A lone tyrosine stands out at this site on the GIN domain-containing protein from Coxiellaceae, sitting on a strand between nonpolar and acidic neighbors. The binder is a 94-residue minibinder. Every structure and outcome here is predicted, and none has been measured.

Target sequence, possibly one domain of the protein: MCVDARRLITETMDLYLEGSAWFAVHVNRKLNVRVAGNGEVVYFGNLALLNQYIFGKGKVEKGISEND

Starting binder: QFFFAYFKEEGRVYYAFALEEDGVPYLFVYMIPEDEEMPEMSEEEMREVRDRMREERENMSPEEMRELFREMMRERGFELEYDEEFMRRYFRVQ

Backbone model:
């Protein structure tokens, strides 16, 4: 399952993902993200601060459509 | 499969969960009204909500799950709004 939330432009976001899903988000300043399953978070925007906690086989990575 | 995710933004809080039934994805996104202040739900409280959702998954349709989540959040002091136009404007599920 893929969830594309890039149209919601945020300054800060606190994201919790469990299960096996792909999430795309747009965050301009700060992203706190926790991945507790096999899911993936792809972030876009000019992110200044990233805090990531990966407790499973998932990952967090920067999207390729924004100055990658 | 049952997936749970939530989004928090300074000054605004969004909660979402997603599930798949017979290969069909469902996503429900809720927001706290702009004119209300709500305390942040603890990770332990969210785990309780998530576990209850997982327990009931086999007994409820996706639409019933949507209402269950809203009711459990209300019991914990969180008055959530579900706005299909907002969800369709900003989220795409496949």
């Amino acid at each position: 399952m893929c969830v594309d939330a890039r149209r919601l432009i945020t300054e800060t976001m606190d994201l919790y993902l469990e299960g096996s899903a792909w999430f795309a988000v747009h965050v301009n300043r700060k992203l706190n993200v926790r991945v507790a399953g096999n899911g993936e978070v792809v972030y876009f925007g000019n992110l200044a601060l990233l805090n990531q906690y990966i407790f499973g086989k998932g990952k967090v990575e920067k999207g390729i459509s924004e100055n990658d | 499969q049952f997936f749970f995710a939530y989004f928090k933004e300074e000054g605004r809080v969004y909660y979402a969960f997603a599930l798949e039934e017979d290969g069909v994805p469902y996503l429900f996104v809720y927001m706290i009204p702009e004119d209300e202040e709500m305390p942040e739900m603890s990770e332990e409280e969210m785990r309780e909500v998530r576990d209850r959702m997982r327990e009931e998954r086999e007994n409820m349709s996706p639409e019933e799950m949507r209402e269950l989540f809203r009711e459990m959040m209300r019991e914990r002091g969180f008055e959530l709004e579900y706005d299909e136009e907002f969800m369709r404007r900003y989220f795409r599920v496949q």

That tyrosine is the target's Y16, and the binder's F4 and R50 begin against it. The binder's fourth strand pairs with target C2 and D4, while F86, Y90 and F91 gather around target L8. Each candidate makes one mutation in the template, the best design so far, and is compared with it.

What does E9D do to the binder's first strand, where the glutamate rests against target T10?

Result: The calculation has no real preference. The shorter acid still reaches T10, and binder E10 now lies near the like charge of target E11. The template stays.

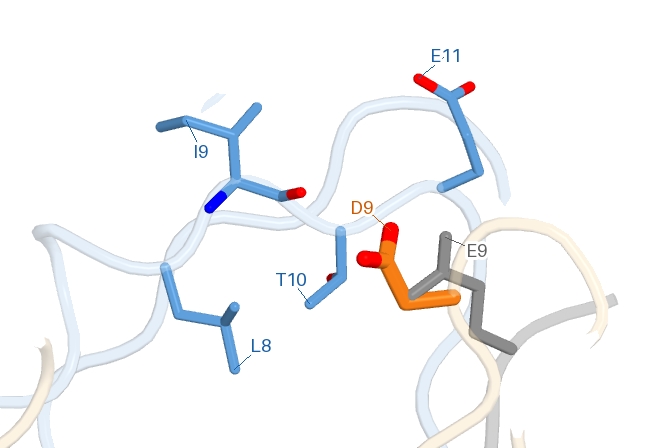
E9D near target L8, I9, T10 and E11, with the old binder overlaid on the new pose, the old side chain gray, the new one orange and target residues blue. Throughout, dashed lines are the polar contacts of just the one model drawn; the description keeps to bonds found in a majority of the models.

In the binder's third helix, R89 only grazes target R7. How does R89Y fare?

Result: It comes out level, and the template is unchanged. The tyrosine lies against R7 and forms a backbone hydrogen bond with it, but binder F86 leaves target L8. Gain and loss may cancel.

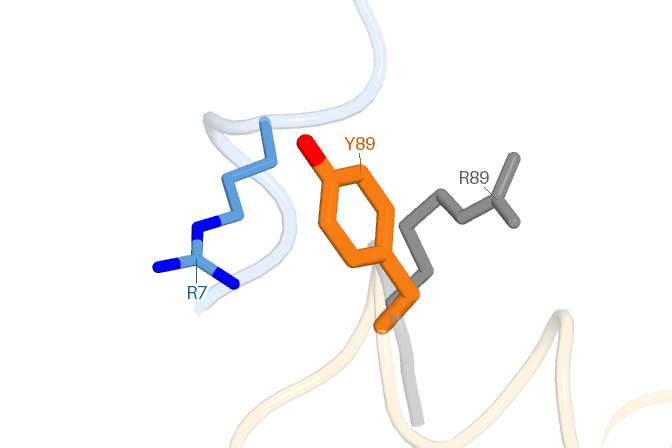
R89Y beside target R7.

What follows from Y26D, at a third-strand tyrosine that just brushes target M1?

Result: The calculation disfavors it, and no reliable complex emerges. So little contact is at stake that the cause may lie within the binder, since aspartate suits strands poorly and cannot replace a ring's bulk.

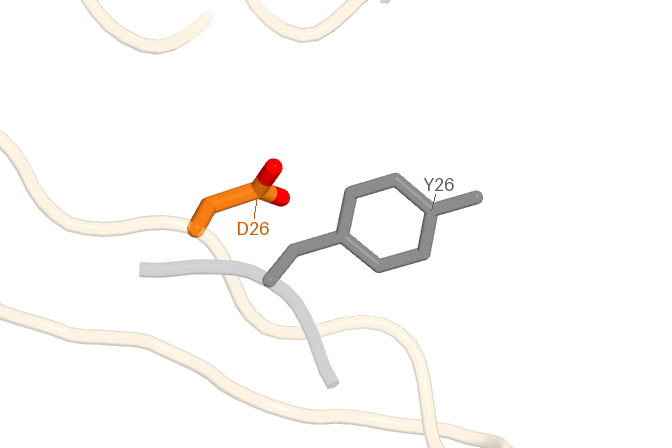
Y26D, with no target residue near enough to draw.

Next along that strand, L27 makes marginal contact with target V3. What about L27I?

Result: This too is disfavored, and the binder's placement becomes uncertain. Isoleucine branches closer to the backbone, which might disturb the binder's own packing, but the contacts offer no explanation.

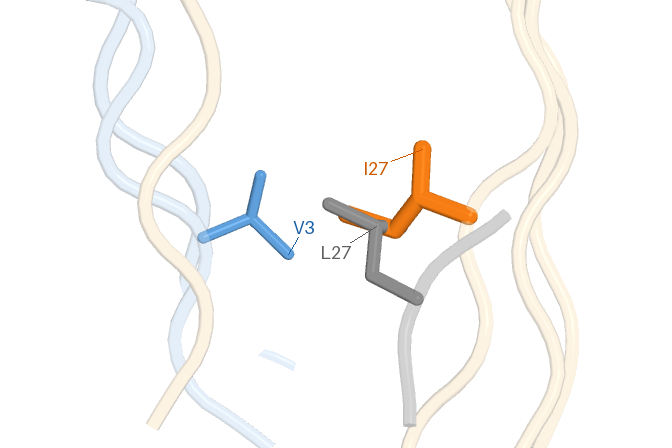
L27I near target V3.

What happens with R89A, which trims the arginine at the fringe of target R7?

Result: The calculation is indifferent. Alanine is just as peripheral, and with tyrosine also neutral, this position appears tolerant.

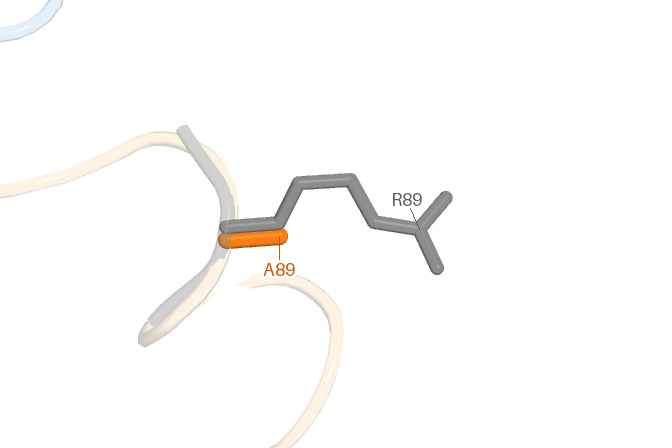
R89A, with no target residue in drawing range.

The binder's loop residue E10 has no lasting contact with the target. How does E10L compare?

Result: It is neither favored nor disfavored. Leucine finds no regular partner either, so the original template continues.

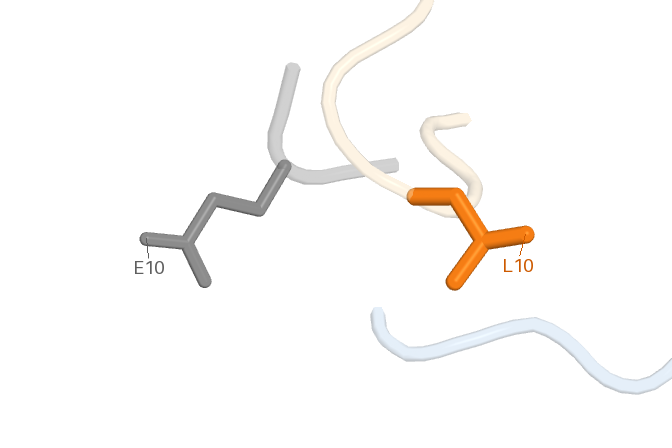
E10L, with the old binder overlaid on the new pose and no target residue close enough to show.

In the binder's first helix, E43 forms a salt bridge with target R34. What comes of reversing its charge with E43K?

Result: The candidate ties with the template and is set aside. Lysine makes no stable contact, which suggests that the bridge contributes little.

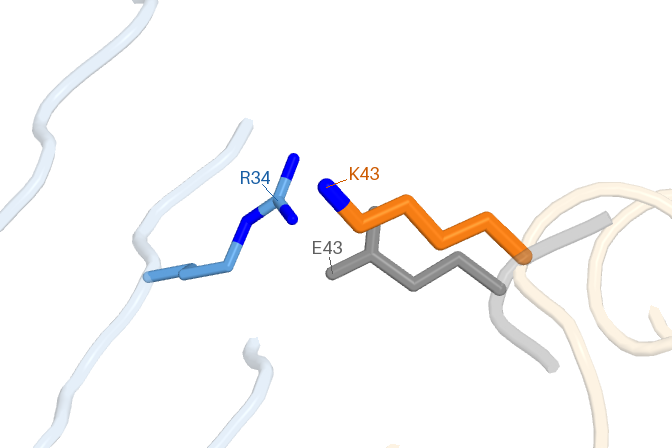
E43K with target R34.

K8, on the binder's first strand, skims target T12 and M13. Where does K8R lead?

Result: The calculation sees little difference. A main-chain hydrogen bond to T12 appears, but such bonds need no particular side chain, and the mutation is not kept.

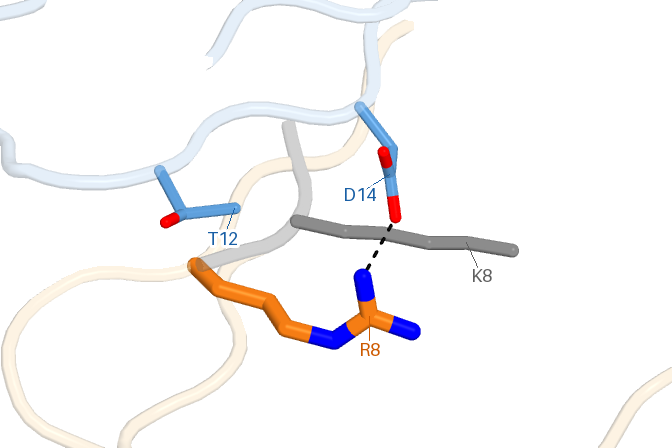
K8R near target T12 and D14.

How does E9R fare, putting a long, positive side chain where glutamate meets target T10?

Result: It is favored by the calculation and becomes the template. Arginine lies against target L8 and hydrogen-bonds to the backbone of I9. Binder F7 picks up T10 and Q1 engages target S20 and A21, while V93 loses M1. Since aspartate changed little, the benefit plausibly comes from arginine's reach and its ability to donate hydrogen bonds.

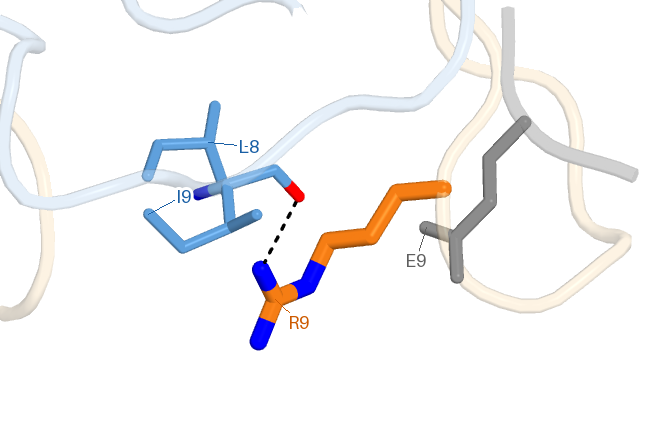
E9R with target L8 and I9, the old binder overlaid on the new pose.

On the binder's second strand, L19 has only glancing contact with target M1. What does L19Q bring?

Result: The calculation strongly disfavors it. Glutamine is equally distant from M1. Binder Q1 trades a hydrogen bond to the target's S20 backbone for one to M1, while A5 gains target L15 and Y6 a hydrogen bond to D14. These shifts hardly explain the drop, so leucine may be supporting the binder's fold.

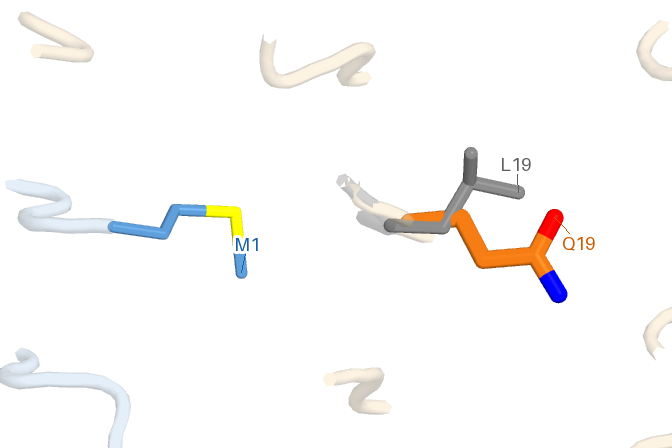
L19Q near target M1.

V93, on the binder's fourth strand, sits against target V3. What is the effect of V93Q?

Result: It is disfavored. Glutamine only skirts target M1, C2 and V3. Binder A5, Y6 and M38 gain contacts, but Q1 loses its bond to S20, P25 leaves M1 and R50 leaves Y16. A compact, nonpolar valine probably fits against V3 better than a flexible amide does.

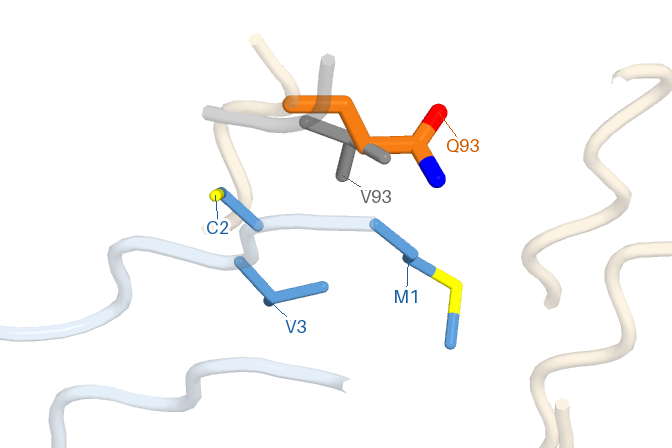
V93Q alongside target M1, C2 and V3.

The binder's Y6, in the first strand, leans on target D14 and pairs with its backbone. How does Y6E turn out?

Result: The calculation favors it, and it joins E9R in the template. The backbone pairing survives without the ring's contact, and binder A5 settles against target L15. An acid beside D14 is a surprising gain, and the contacts do not account for it, since the L15 contact also appears in disfavored candidates.

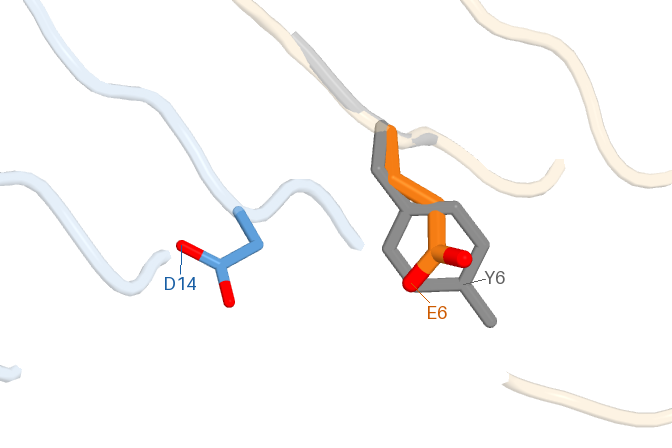
Y6E beside target D14.

In this template, E43 bridges to target R34 but also lies near the like charge of D14. What does the uncharged E43Q do?

Result: The calculation rates the two alike, so E43 remains. Attraction and repulsion both disappear, glutamine scarcely reaches R34, and binder A5 loses L15. As with lysine, the bridge looks dispensable.

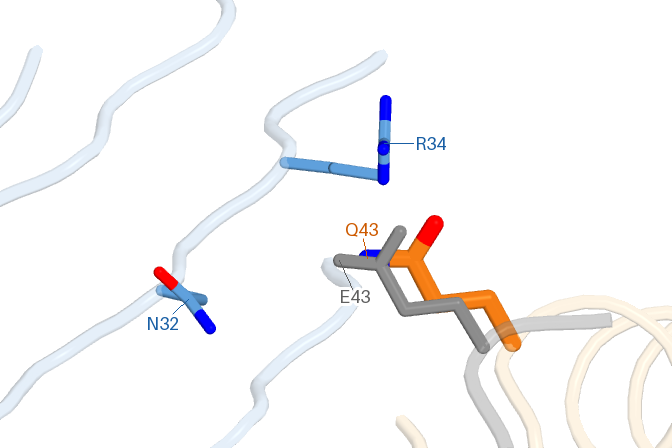
E43Q near target N32 and R34.

What about D51E, lengthening a first-helix acid that has no consistent target partner?

Result: No preference emerges, and the template holds. Glutamate finds no partner either, and the loss of binder F3's contact with target V3 and A5's with L15 carries no evident cost.

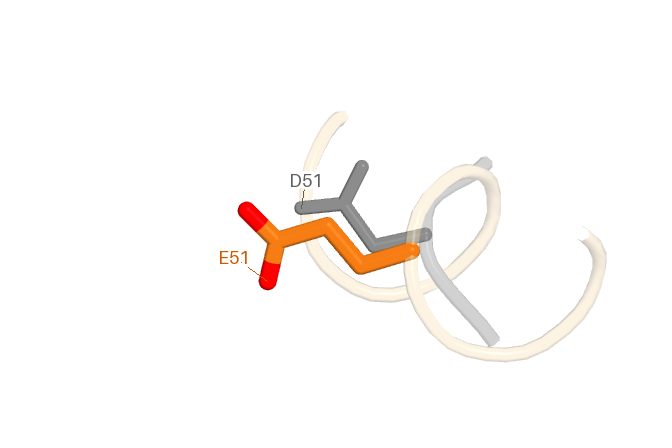
D51E, with no target residue near enough to appear.

The binder's loop residue F91 nestles against target A5 and L8. What follows when F91Y adds a hydroxyl?

Result: It is heavily disfavored by the calculation. The ring loses its hold on the target, and binder R50 moves from Y16 to a salt bridge with E18. New contacts from binder F2 to E18 and E20 to M1 do not compensate. This nonpolar patch likely has neither room nor a partner for the hydroxyl.

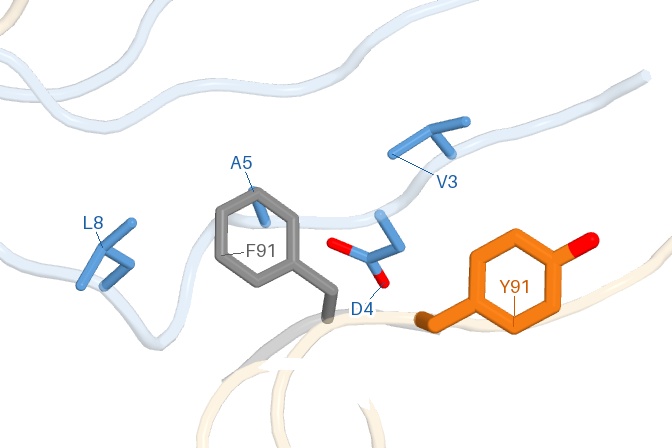
F91Y with target V3, D4, A5 and L8.

R57, in the binder's first helix, lies at the edge of target E18. How does R57Y do?

Result: Favored by the calculation, it enters the template alongside E9R and Y6E. Tyrosine hydrogen-bonds to E18 and binder M46 meets target D14, although R54 gives up its salt bridge to E18. The stiffer side chain may present a donor more dependably than arginine does.

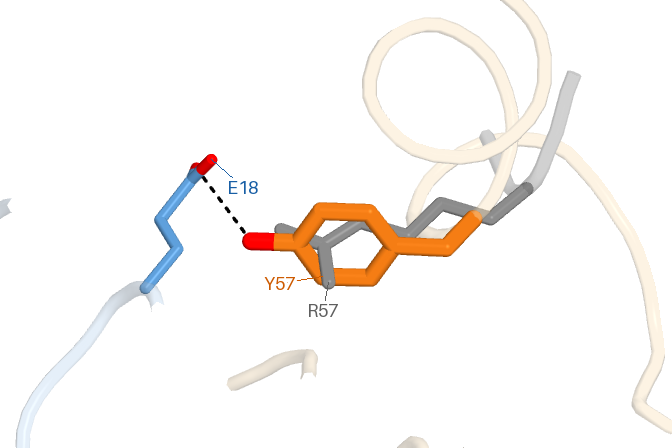
R57Y with target E18.

In the same helix, R50 lies against target Y16, close to the like charge of R34. What does R50H change?

Result: The calculation disfavors it, and R50 stays. Histidine keeps the Y16 contact, binder M46 gains one and R54 regains its bridge to E18. However, F2 and R54 leave Y16, and Y57 loses its hydrogen bond. Arginine's length may help keep these neighbors in position.

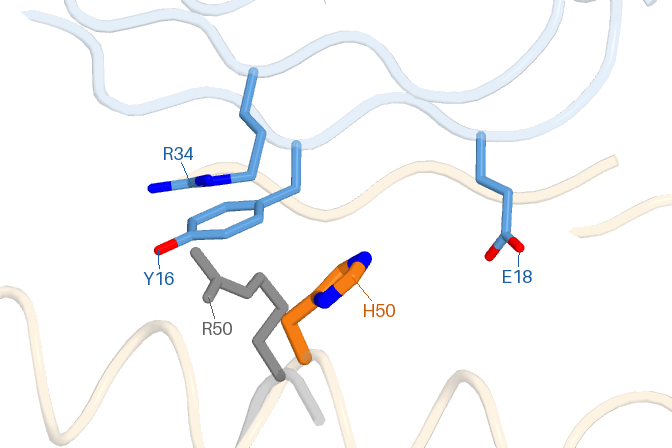
R50H among target Y16, E18 and R34.

The best design overall is Y6E/E9R/R57Y. The calculation favors it over the start by a wide margin and predicts its interface with confidence.

Final binder: QFFFAEFKREGRVYYAFALEEDGVPYLFVYMIPEDEEMPEMSEEEMREVRDRMREEYENMSPEEMRELFREMMRERGFELEYDEEFMRRYFRVQ

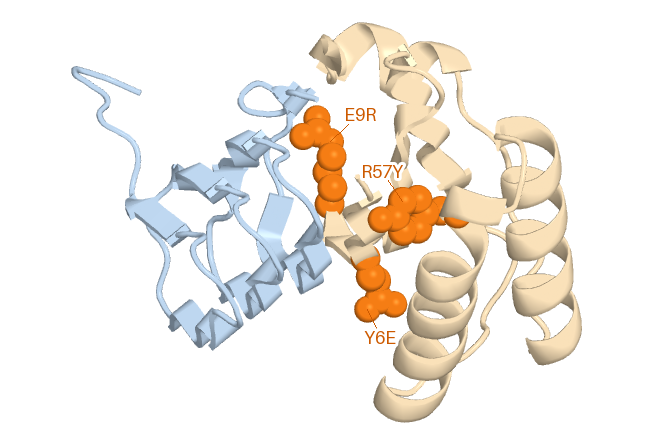
The whole final complex, with the target pale blue, the binder pale orange and side chains that differ from the start as orange spheres.

For this target, the predictions favor a binder that pairs backbones in two places: its first strand along target E11 to E18, and its fourth with C2 and D4. Nonpolar side chains fill in around them, with binder F3 against V3, L15, L17 and F23, and F7 against L8, T10 and M13. Mutations support keeping phenylalanine at binder position 91 for target A5 and L8, and valine at 93 for V3.

Among polar contacts, the predictions favor arginine at binder position 9 to reach the target's I9 backbone, arginine at 50 against Y16, and tyrosine at 57 to bond with E18. Glutamate is preferred to tyrosine at 6, for unclear reasons, while positions 8, 10, 43, 51 and 89 tolerate the changes tried. The changes to avoid are a hydroxyl on the ring at 91, glutamine at 93 or 19, histidine at 50, aspartate at 26 and isoleucine at 27. Binder L19, Y26 and L27 show that a residue can matter to the prediction while making almost no contact with the target.